The target is a plasmid stabilization protein from Streptomycetaceae.

Target sequence: MRYAIVWDEVAIDTAARFLKDDHDGLRQVMDAVDLLADNPRPDGTFEYGSPDLRRMHVGRHRVMYEITDNVLTIVVIHLGRLS

Starting nanobody (VHH) sequence: QLQLVESGGGLVQPGGSLRLSCEASGFTFKDRSFGWYRQAPGKQRELVAYIAKRGVVLYADSVKGRFTISRDNAKNTVYLQMNSLRPEDTAIYYCAKSEPLPDGSYTDYWGKGTPVTVSS

This is the structural model for those sequences.
Amino acid sequence: MRYAIVWDEVAIDTAARFLKDDHDGLRQVMDAVDLLADNPRPDGTFEYGSPDLRRMHVGRHRVMYEITDNVLTIVVIHLGRLS
Amino acid sequence: QLQLVESGGGLVQPGGSLRLSCEASGFTFKDRSFGWYRQAPGKQRELVAYIAKRGVVLYADSVKGRFTISRDNAKNTVYLQMNSLRPEDTAIYYCAKSEPLPDGSYTDYWGKGTPVTVSS
């Protein structure tokens, strides 16, 4: 079963900004987010009060996303950097 | 034998459009990520757009809203639709297959490039 990946506008703008100074890191982020389409709740991700609101660490970046199972959709709501 | 063949470049006026194609062979296309890169004279090669194997995309800030990367797994082809072209988009455009390494870096396999000139 495959989920659609949708990026909130603020999150995609942040990704574009980070791409300027970290090509490999953002490619890692994009590849990791891509894999959520087949496995929305992988081991090592963190729940925020619900199994549907989660944080994934990819290198020095953090991805916050929300899962809506009944329409098979994941929304990437925030992208951040550890420092 | 692995091959990436770009086409669709040319001379176009500012504000115009071009569609680049990258036809791939010699590997399992659907299992790979691809990027479009460009290199202008005297500048370093830069990533323009990236597409993951399931279709998640990312754009450089300079082309966001004007360029669209896509893939067609049935045709083993990656596309770059370039709209609202500007003189600063003048470059040789390269398709690359991206291969992640165990240490988290990438090895990229490049096509020969297709030149794009945006000039009045």

All structures and outcomes here are computed predictions, and none has been measured in an experiment.

## Variant 1: Y106D

Binder Tyr106, in CDR3, lies against target Asp24, Arg27 and Gln28, and hydrogen-bonds to Asp31 and the Arg27 backbone. The binder bearing Y106D is predicted to engage the target far less tightly than the starting design, which remains the incumbent. The variant has no reliable bound structure. Aspartate probably fails by removing the ring and bringing negative charge near two target aspartates.

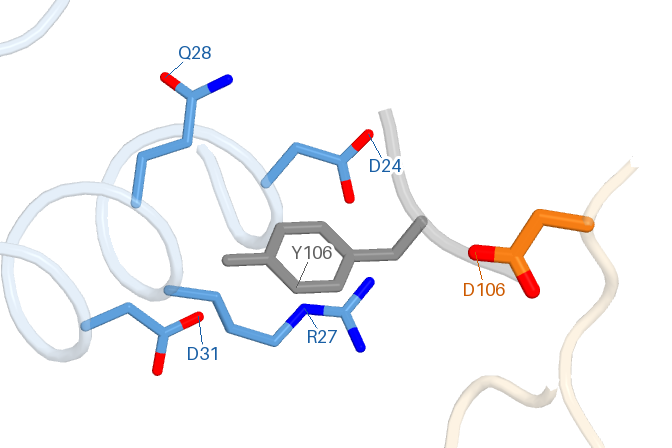
Y106D overlaid on the earlier pose, with the old side chain in gray, the new one in orange, and target Asp24, Arg27, Gln28 and Asp31 in blue. The close-ups each come from a single predicted structure, whose polar contacts are dashed; a bond that most other predictions lack is treated as absent in the text.

## Variant 2: S98Q

Binder Ser98, also in CDR3, hydrogen-bonds to target Arg27. Should the binder carry S98Q, its affinity is expected to fall, so serine stays. The glutamine's contacts are uncertain, but it may be too long to make the same bond.

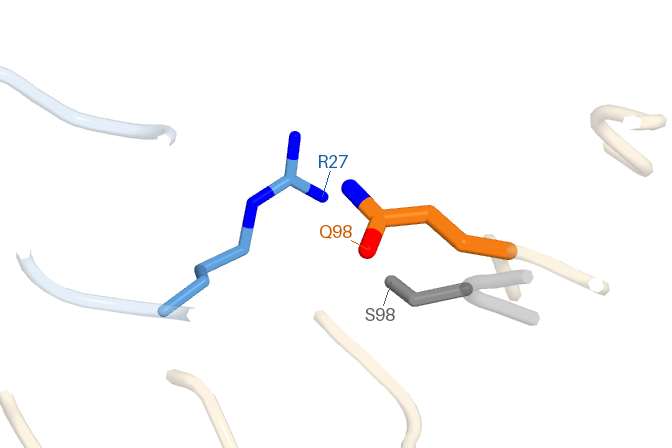
S98Q overlaid on the earlier pose, beside target Arg27.

## Variant 3: S33F

In the binder's CDR1, Ser33 hydrogen-bonds to target Asp31. The modelled complex with S33F is likely looser than the incumbent's, and the substitution is dropped. No dependable pose emerges. Phenylalanine has no hydroxyl to offer the carboxylate, and its bulk may be hard to accommodate.

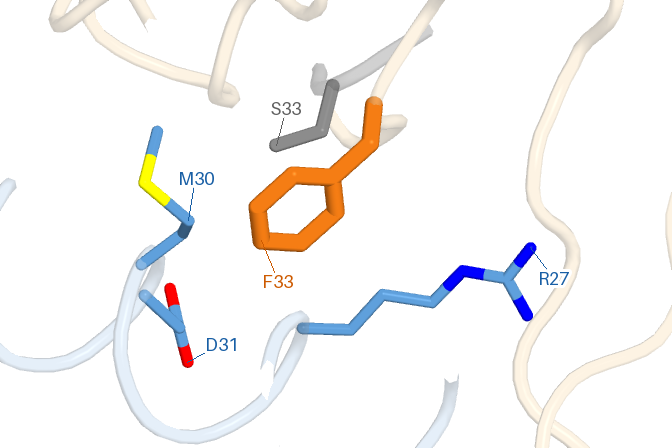
S33F with target Arg27, Met30 and Asp31.

## Variant 4: V57F

Binder Val57, in CDR2, only grazes target Ile12 and Met30. Put simply, V57F is predicted to make this binder stick far less tightly, and the incumbent stands. The variant cannot be placed with confidence. A large ring here may crowd the interface or displace binder Val56 and Leu58 on either side.

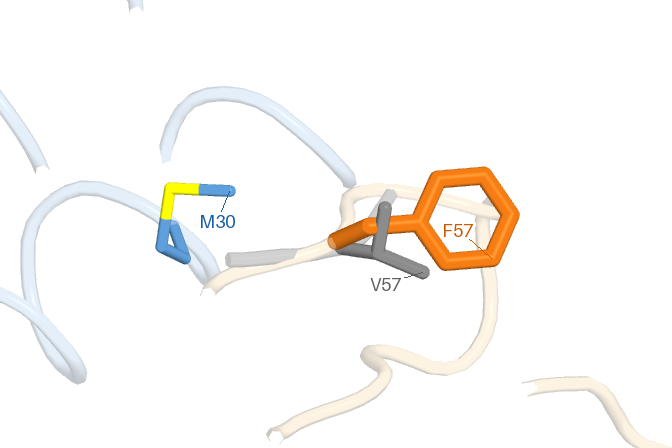
V57F overlaid on the earlier pose, near target Met30.

## Variant 5: L58D

Leu58 of the binder's CDR2 rests on a hydrophobic patch formed by target Ala15, Leu19, Leu26 and Met30. L58D is flagged in the prediction as probably far looser than the incumbent and is set aside. Its binding geometry is unresolved, but the likely cost is burying a carboxylate among nonpolar helix residues that cannot replace the water around it.

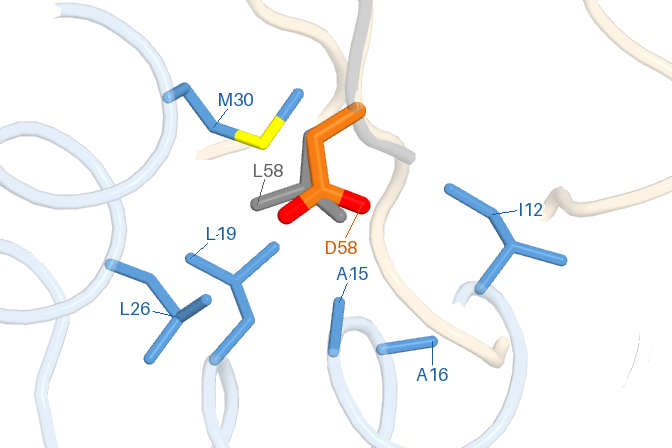
L58D overlaid on the earlier pose, among target Ala15, Leu19, Leu26 and Met30.

## Variant 6: Y106W

Tryptophan replaces the binder tyrosine that spans target Asp24, Arg27 and Gln28 and bonds to Asp31. The binder bearing Y106W is predicted to engage the target less tightly than the incumbent does, so Tyr106 is retained. There is no trustworthy pose to inspect. Aromatic character alone seems insufficient, and the site may need tyrosine's shape and hydroxyl.

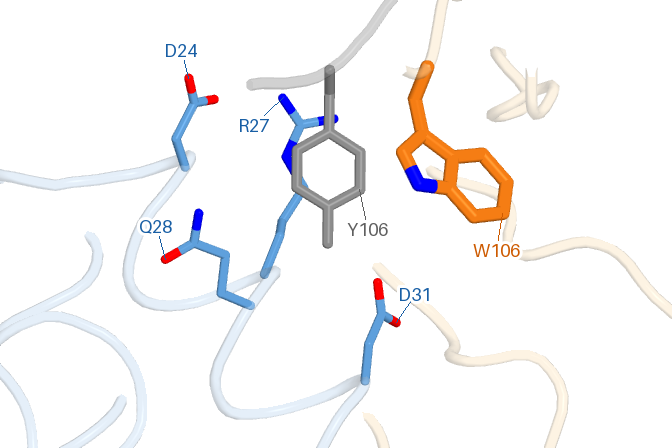
Y106W overlaid on the earlier pose, with target Asp24, Arg27, Gln28 and Asp31.

## Variant 7: R54I

Binder Arg54, in CDR2, forms a salt bridge with target Asp38, touches Asp34 and bonds to it through the backbone. It also sits against the like-charged target Arg2. With R54I, computed affinity falls, and the incumbent is unchanged. The new contacts cannot be assigned reliably. Isoleucine removes the repulsion but also the salt bridge, and its branching next to the backbone may suit this loop poorly.

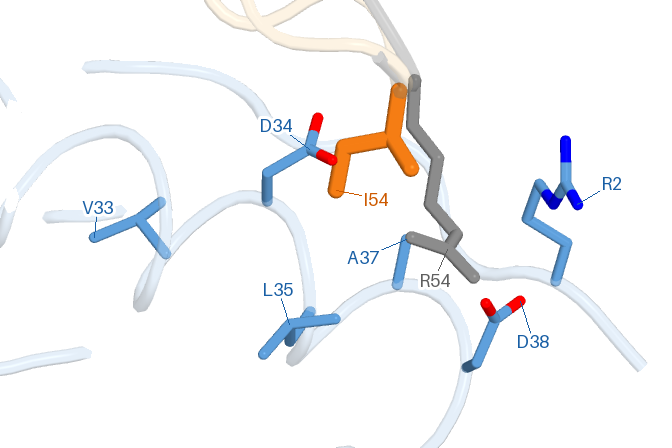
R54I overlaid on the earlier pose, near target Arg2, Asp34 and Asp38.

## Variant 8: V56T

Val56, in the binder's CDR2, contacts target Ile5, Met30 and Asp34. The complex with V56T is predicted to be far tighter, and this variant becomes the incumbent.

Thr56 stays against target Asp34 and now hydrogen-bonds to it through both side chain and backbone, while the Ile5 and Met30 contacts lapse. Binder framework residue Leu47 trades target Leu19 for Arg27. Threonine is close to valine in shape, so the gain plausibly comes from offering the carboxylate a hydroxyl in place of a methyl group.

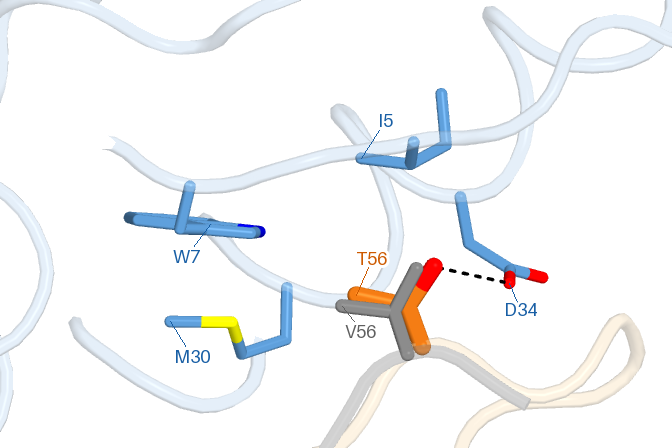
V56T with target Ile5, Trp7, Met30 and Asp34.

## Variant 9: G55M

Binder Gly55, in CDR2, makes a backbone hydrogen bond to target Asp34. In short, G55M is expected to make the binder stick far less tightly than the incumbent, so glycine stays.

Met55 merely brushes Asp34, which also loses its backbone bond from binder Lys53 and its salt bridge with binder Arg54. New framework contacts with target His23 and Leu19 do not appear to compensate. Glycine probably permits a turn that lets the loop close around Asp34.

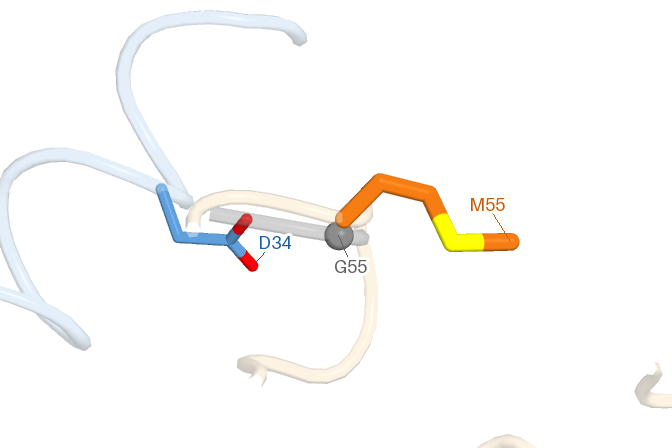
G55M beside target Asp34.

## Variant 10: R54L

In the incumbent, binder Arg54 touches target Leu35 and forms salt bridges with Asp34 and Asp38, still close to Arg2. R54L is flagged as probably tighter in the prediction, making V56T+R54L the incumbent.

Leu54 keeps the packing and backbone bond with Asp34. Elsewhere, binder Tyr37 moves its hydrogen bond from target Arg27 to His23, binder Leu47 exchanges target His23 for Leu19, and binder Ser33 releases target Asp31. Relief of repulsion from Arg2 may outweigh the lost salt bridges. Isoleucine would relieve it too, so shape may matter, although R54I is assessed without Thr56 and the comparison is imperfect.

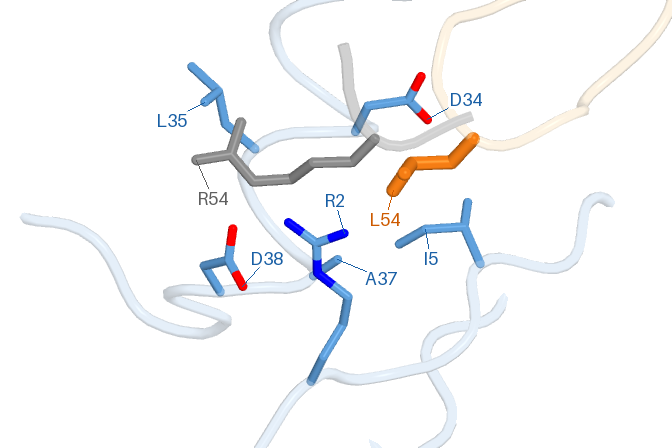
R54L with target Arg2, Asp34, Leu35 and Asp38.

## Variant 11: S98Y

Binder Ser98 now both leans on target Arg27 and hydrogen-bonds to it. The binder bearing S98Y is modelled as engaging the target less tightly than the incumbent and is not carried forward. Tyr98 lies against target His23 and Arg27 without the hydrogen bond, and binder Tyr37 loses its packing with His23. Together with S98Q, this suggests that a short hydroxyl fits better than a longer side chain.

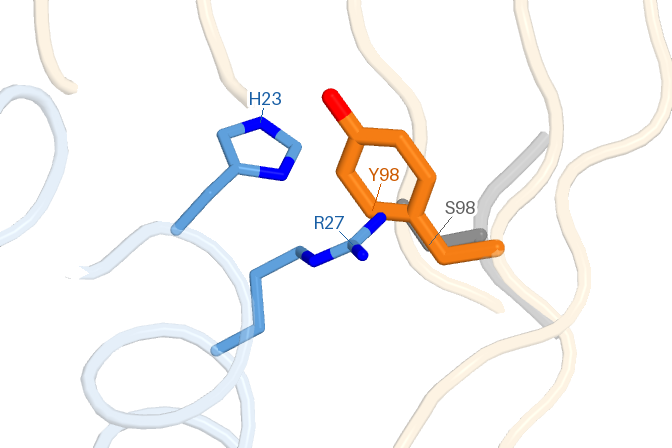
S98Y with target His23 and Arg27.

## Variant 12: S105N

Binder Ser105, in CDR3, makes only glancing contact with target Asp24 and Gln28. Should the binder carry S105N, its predicted affinity falls sharply, so the incumbent holds. Asn105 still skims Asp24, and the contacts do not explain so large a loss.

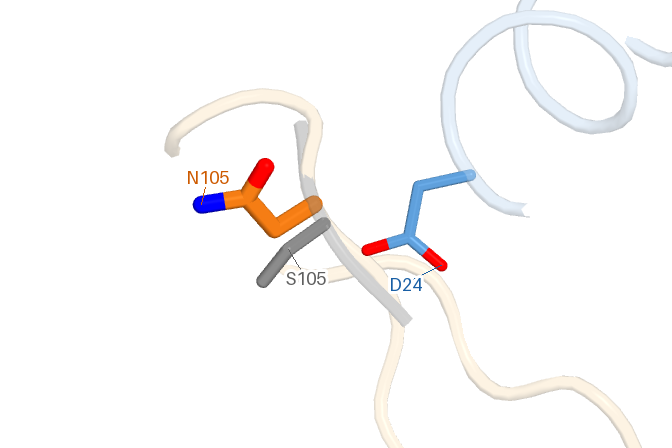
S105N near target Asp24.

## Variant 13: V57A

Binder Val57 now scarcely reaches target Ile12. The computed complex with V57A is likely tighter than the incumbent's, and V56T+R54L+V57A takes over. Ala57 has equally little contact with Ile12, but binder Ala52 gains packing against target Met30. The benefit may be indirect, with a smaller residue letting CDR2 settle, which would also fit the large loss with phenylalanine.

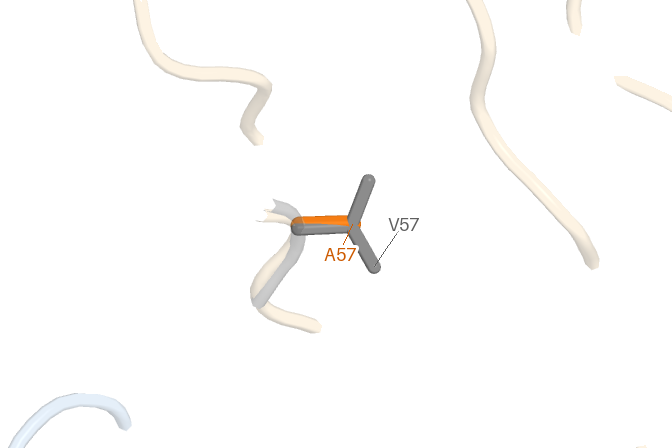
V57A, with no target residue close enough to be drawn.

## Variant 14: L54K

Binder Leu54 rests against target Asp34 and bonds to it through the backbone. Put simply, L54K is predicted to make the binder stick far less tightly than the incumbent, and leucine stays. Lys54 preserves both interactions, and binder Thr56 even adds a hydrogen bond to target Trp7, so the contacts do not account for the drop. Returning a positive charge to the vicinity of target Arg2 is a possible cause.

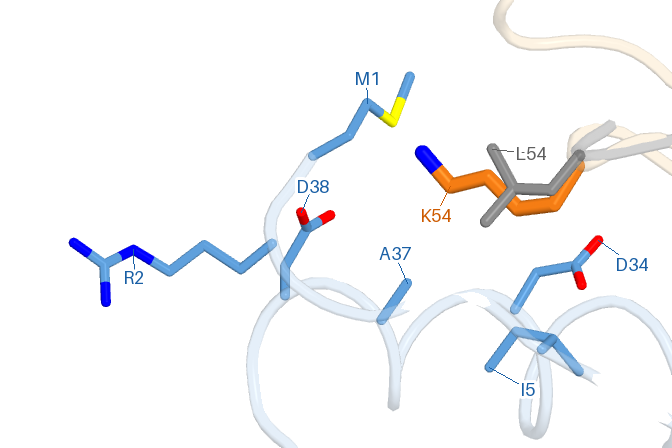
L54K with target Met1, Arg2, Asp34 and Asp38.

## Variant 15: L54F

Phenylalanine replaces the binder's Leu54 at its contact with target Asp34. The prediction flags L54F as probably looser than the incumbent, which is kept. Phe54 maintains the Asp34 interactions and reaches target Arg2. However, binder Ala52 leaves target Met30, and binder Lys53 loses its salt bridge to target Asp31. The larger ring may gain its contact by shifting the rest of the loop.

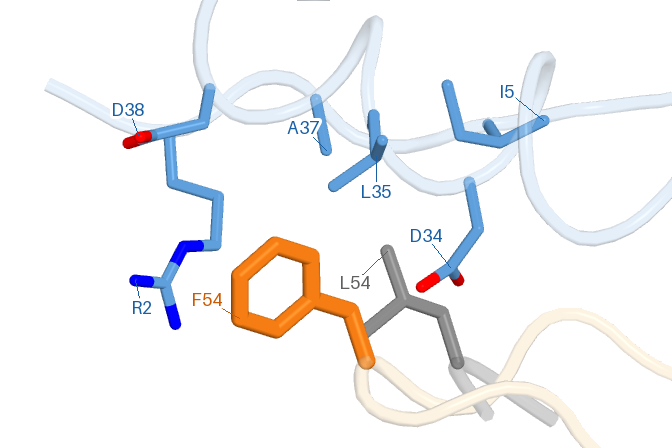
L54F with target Arg2, Ile5, Asp34 and Asp38.

## Variant 16: L54D

This substitution puts an acid where binder Leu54 meets target Asp34. The binder bearing L54D is predicted to engage the target far less tightly than the incumbent does, and it is discarded. No reliable pose is available, but repulsion from target Asp34 and Asp38 plausibly outweighs any attraction to Arg2.

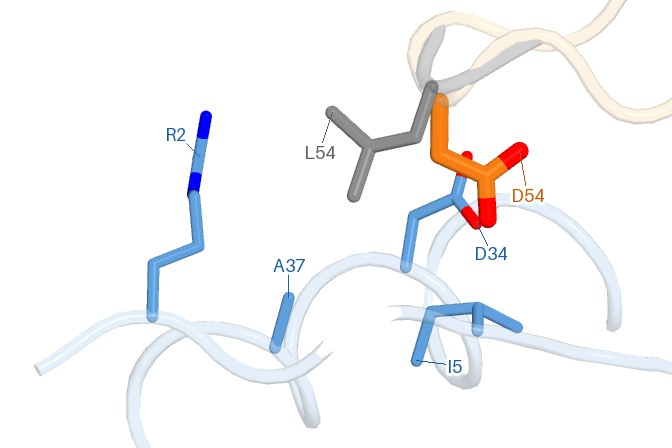
L54D overlaid on the earlier pose, near target Arg2, Ile5, Asp34 and Ala37.

## Final design

The best design overall is V56T+R54L+V57A. It is predicted to bind far more tightly than the start, and its interface is modelled with confidence.

Final sequence: QLQLVESGGGLVQPGGSLRLSCEASGFTFKDRSFGWYRQAPGKQRELVAYIAKLGTALYADSVKGRFTISRDNAKNTVYLQMNSLRPEDTAIYYCAKSEPLPDGSYTDYWGKGTPVTVSS

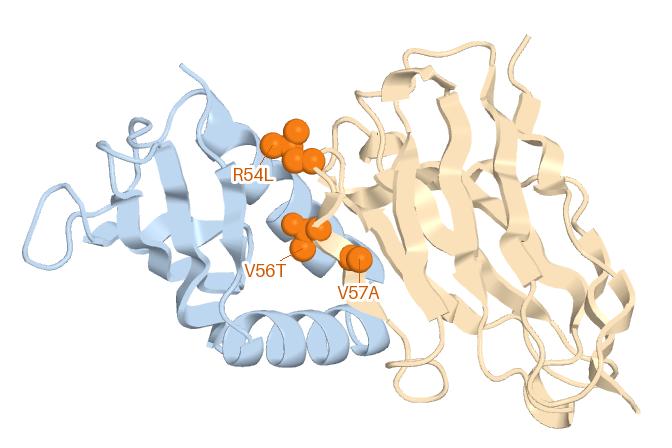
The whole final complex, with the target in pale blue, the binder in pale orange, and the side chains of V56T+R54L+V57A as orange spheres.

## What this target wants

The predictions favor a CDR2 fitted closely around target Asp34, with backbone bonds from binder Lys53 and Leu54 and a glycine at position 55. At binder position 54, near target charges of both signs, neutral leucine does better than arginine, lysine, aspartate or phenylalanine. Threonine is strongly preferred to valine at 56, although in the final model it lies against target Trp7 and Met30, so its earlier bonds to Asp34 may not be the whole explanation. Position 57 is best kept small, and 58 needs a hydrophobic side chain such as leucine to cover target Ile12, Ala15, Leu19 and Met30.

In CDR3, the predictions favor Ser98 for bonding to target Arg27, and Tyr106 for covering Asp24, Arg27 and Gln28 while bonding to Asp31. Salt bridges from binder Lys53, Lys64 and Asp108 to target Asp31, Asp13 and Arg27, respectively, complete the modelled polar interface, though no variant tests them directly.

The substitutions to avoid, by these predictions, are aspartate at binder positions 54, 58 and 106, tryptophan at 106, and larger side chains at 33, 55, 57, 98 and 105. Positions 57 and 105 show that a residue can matter greatly to predicted binding while hardly touching the target.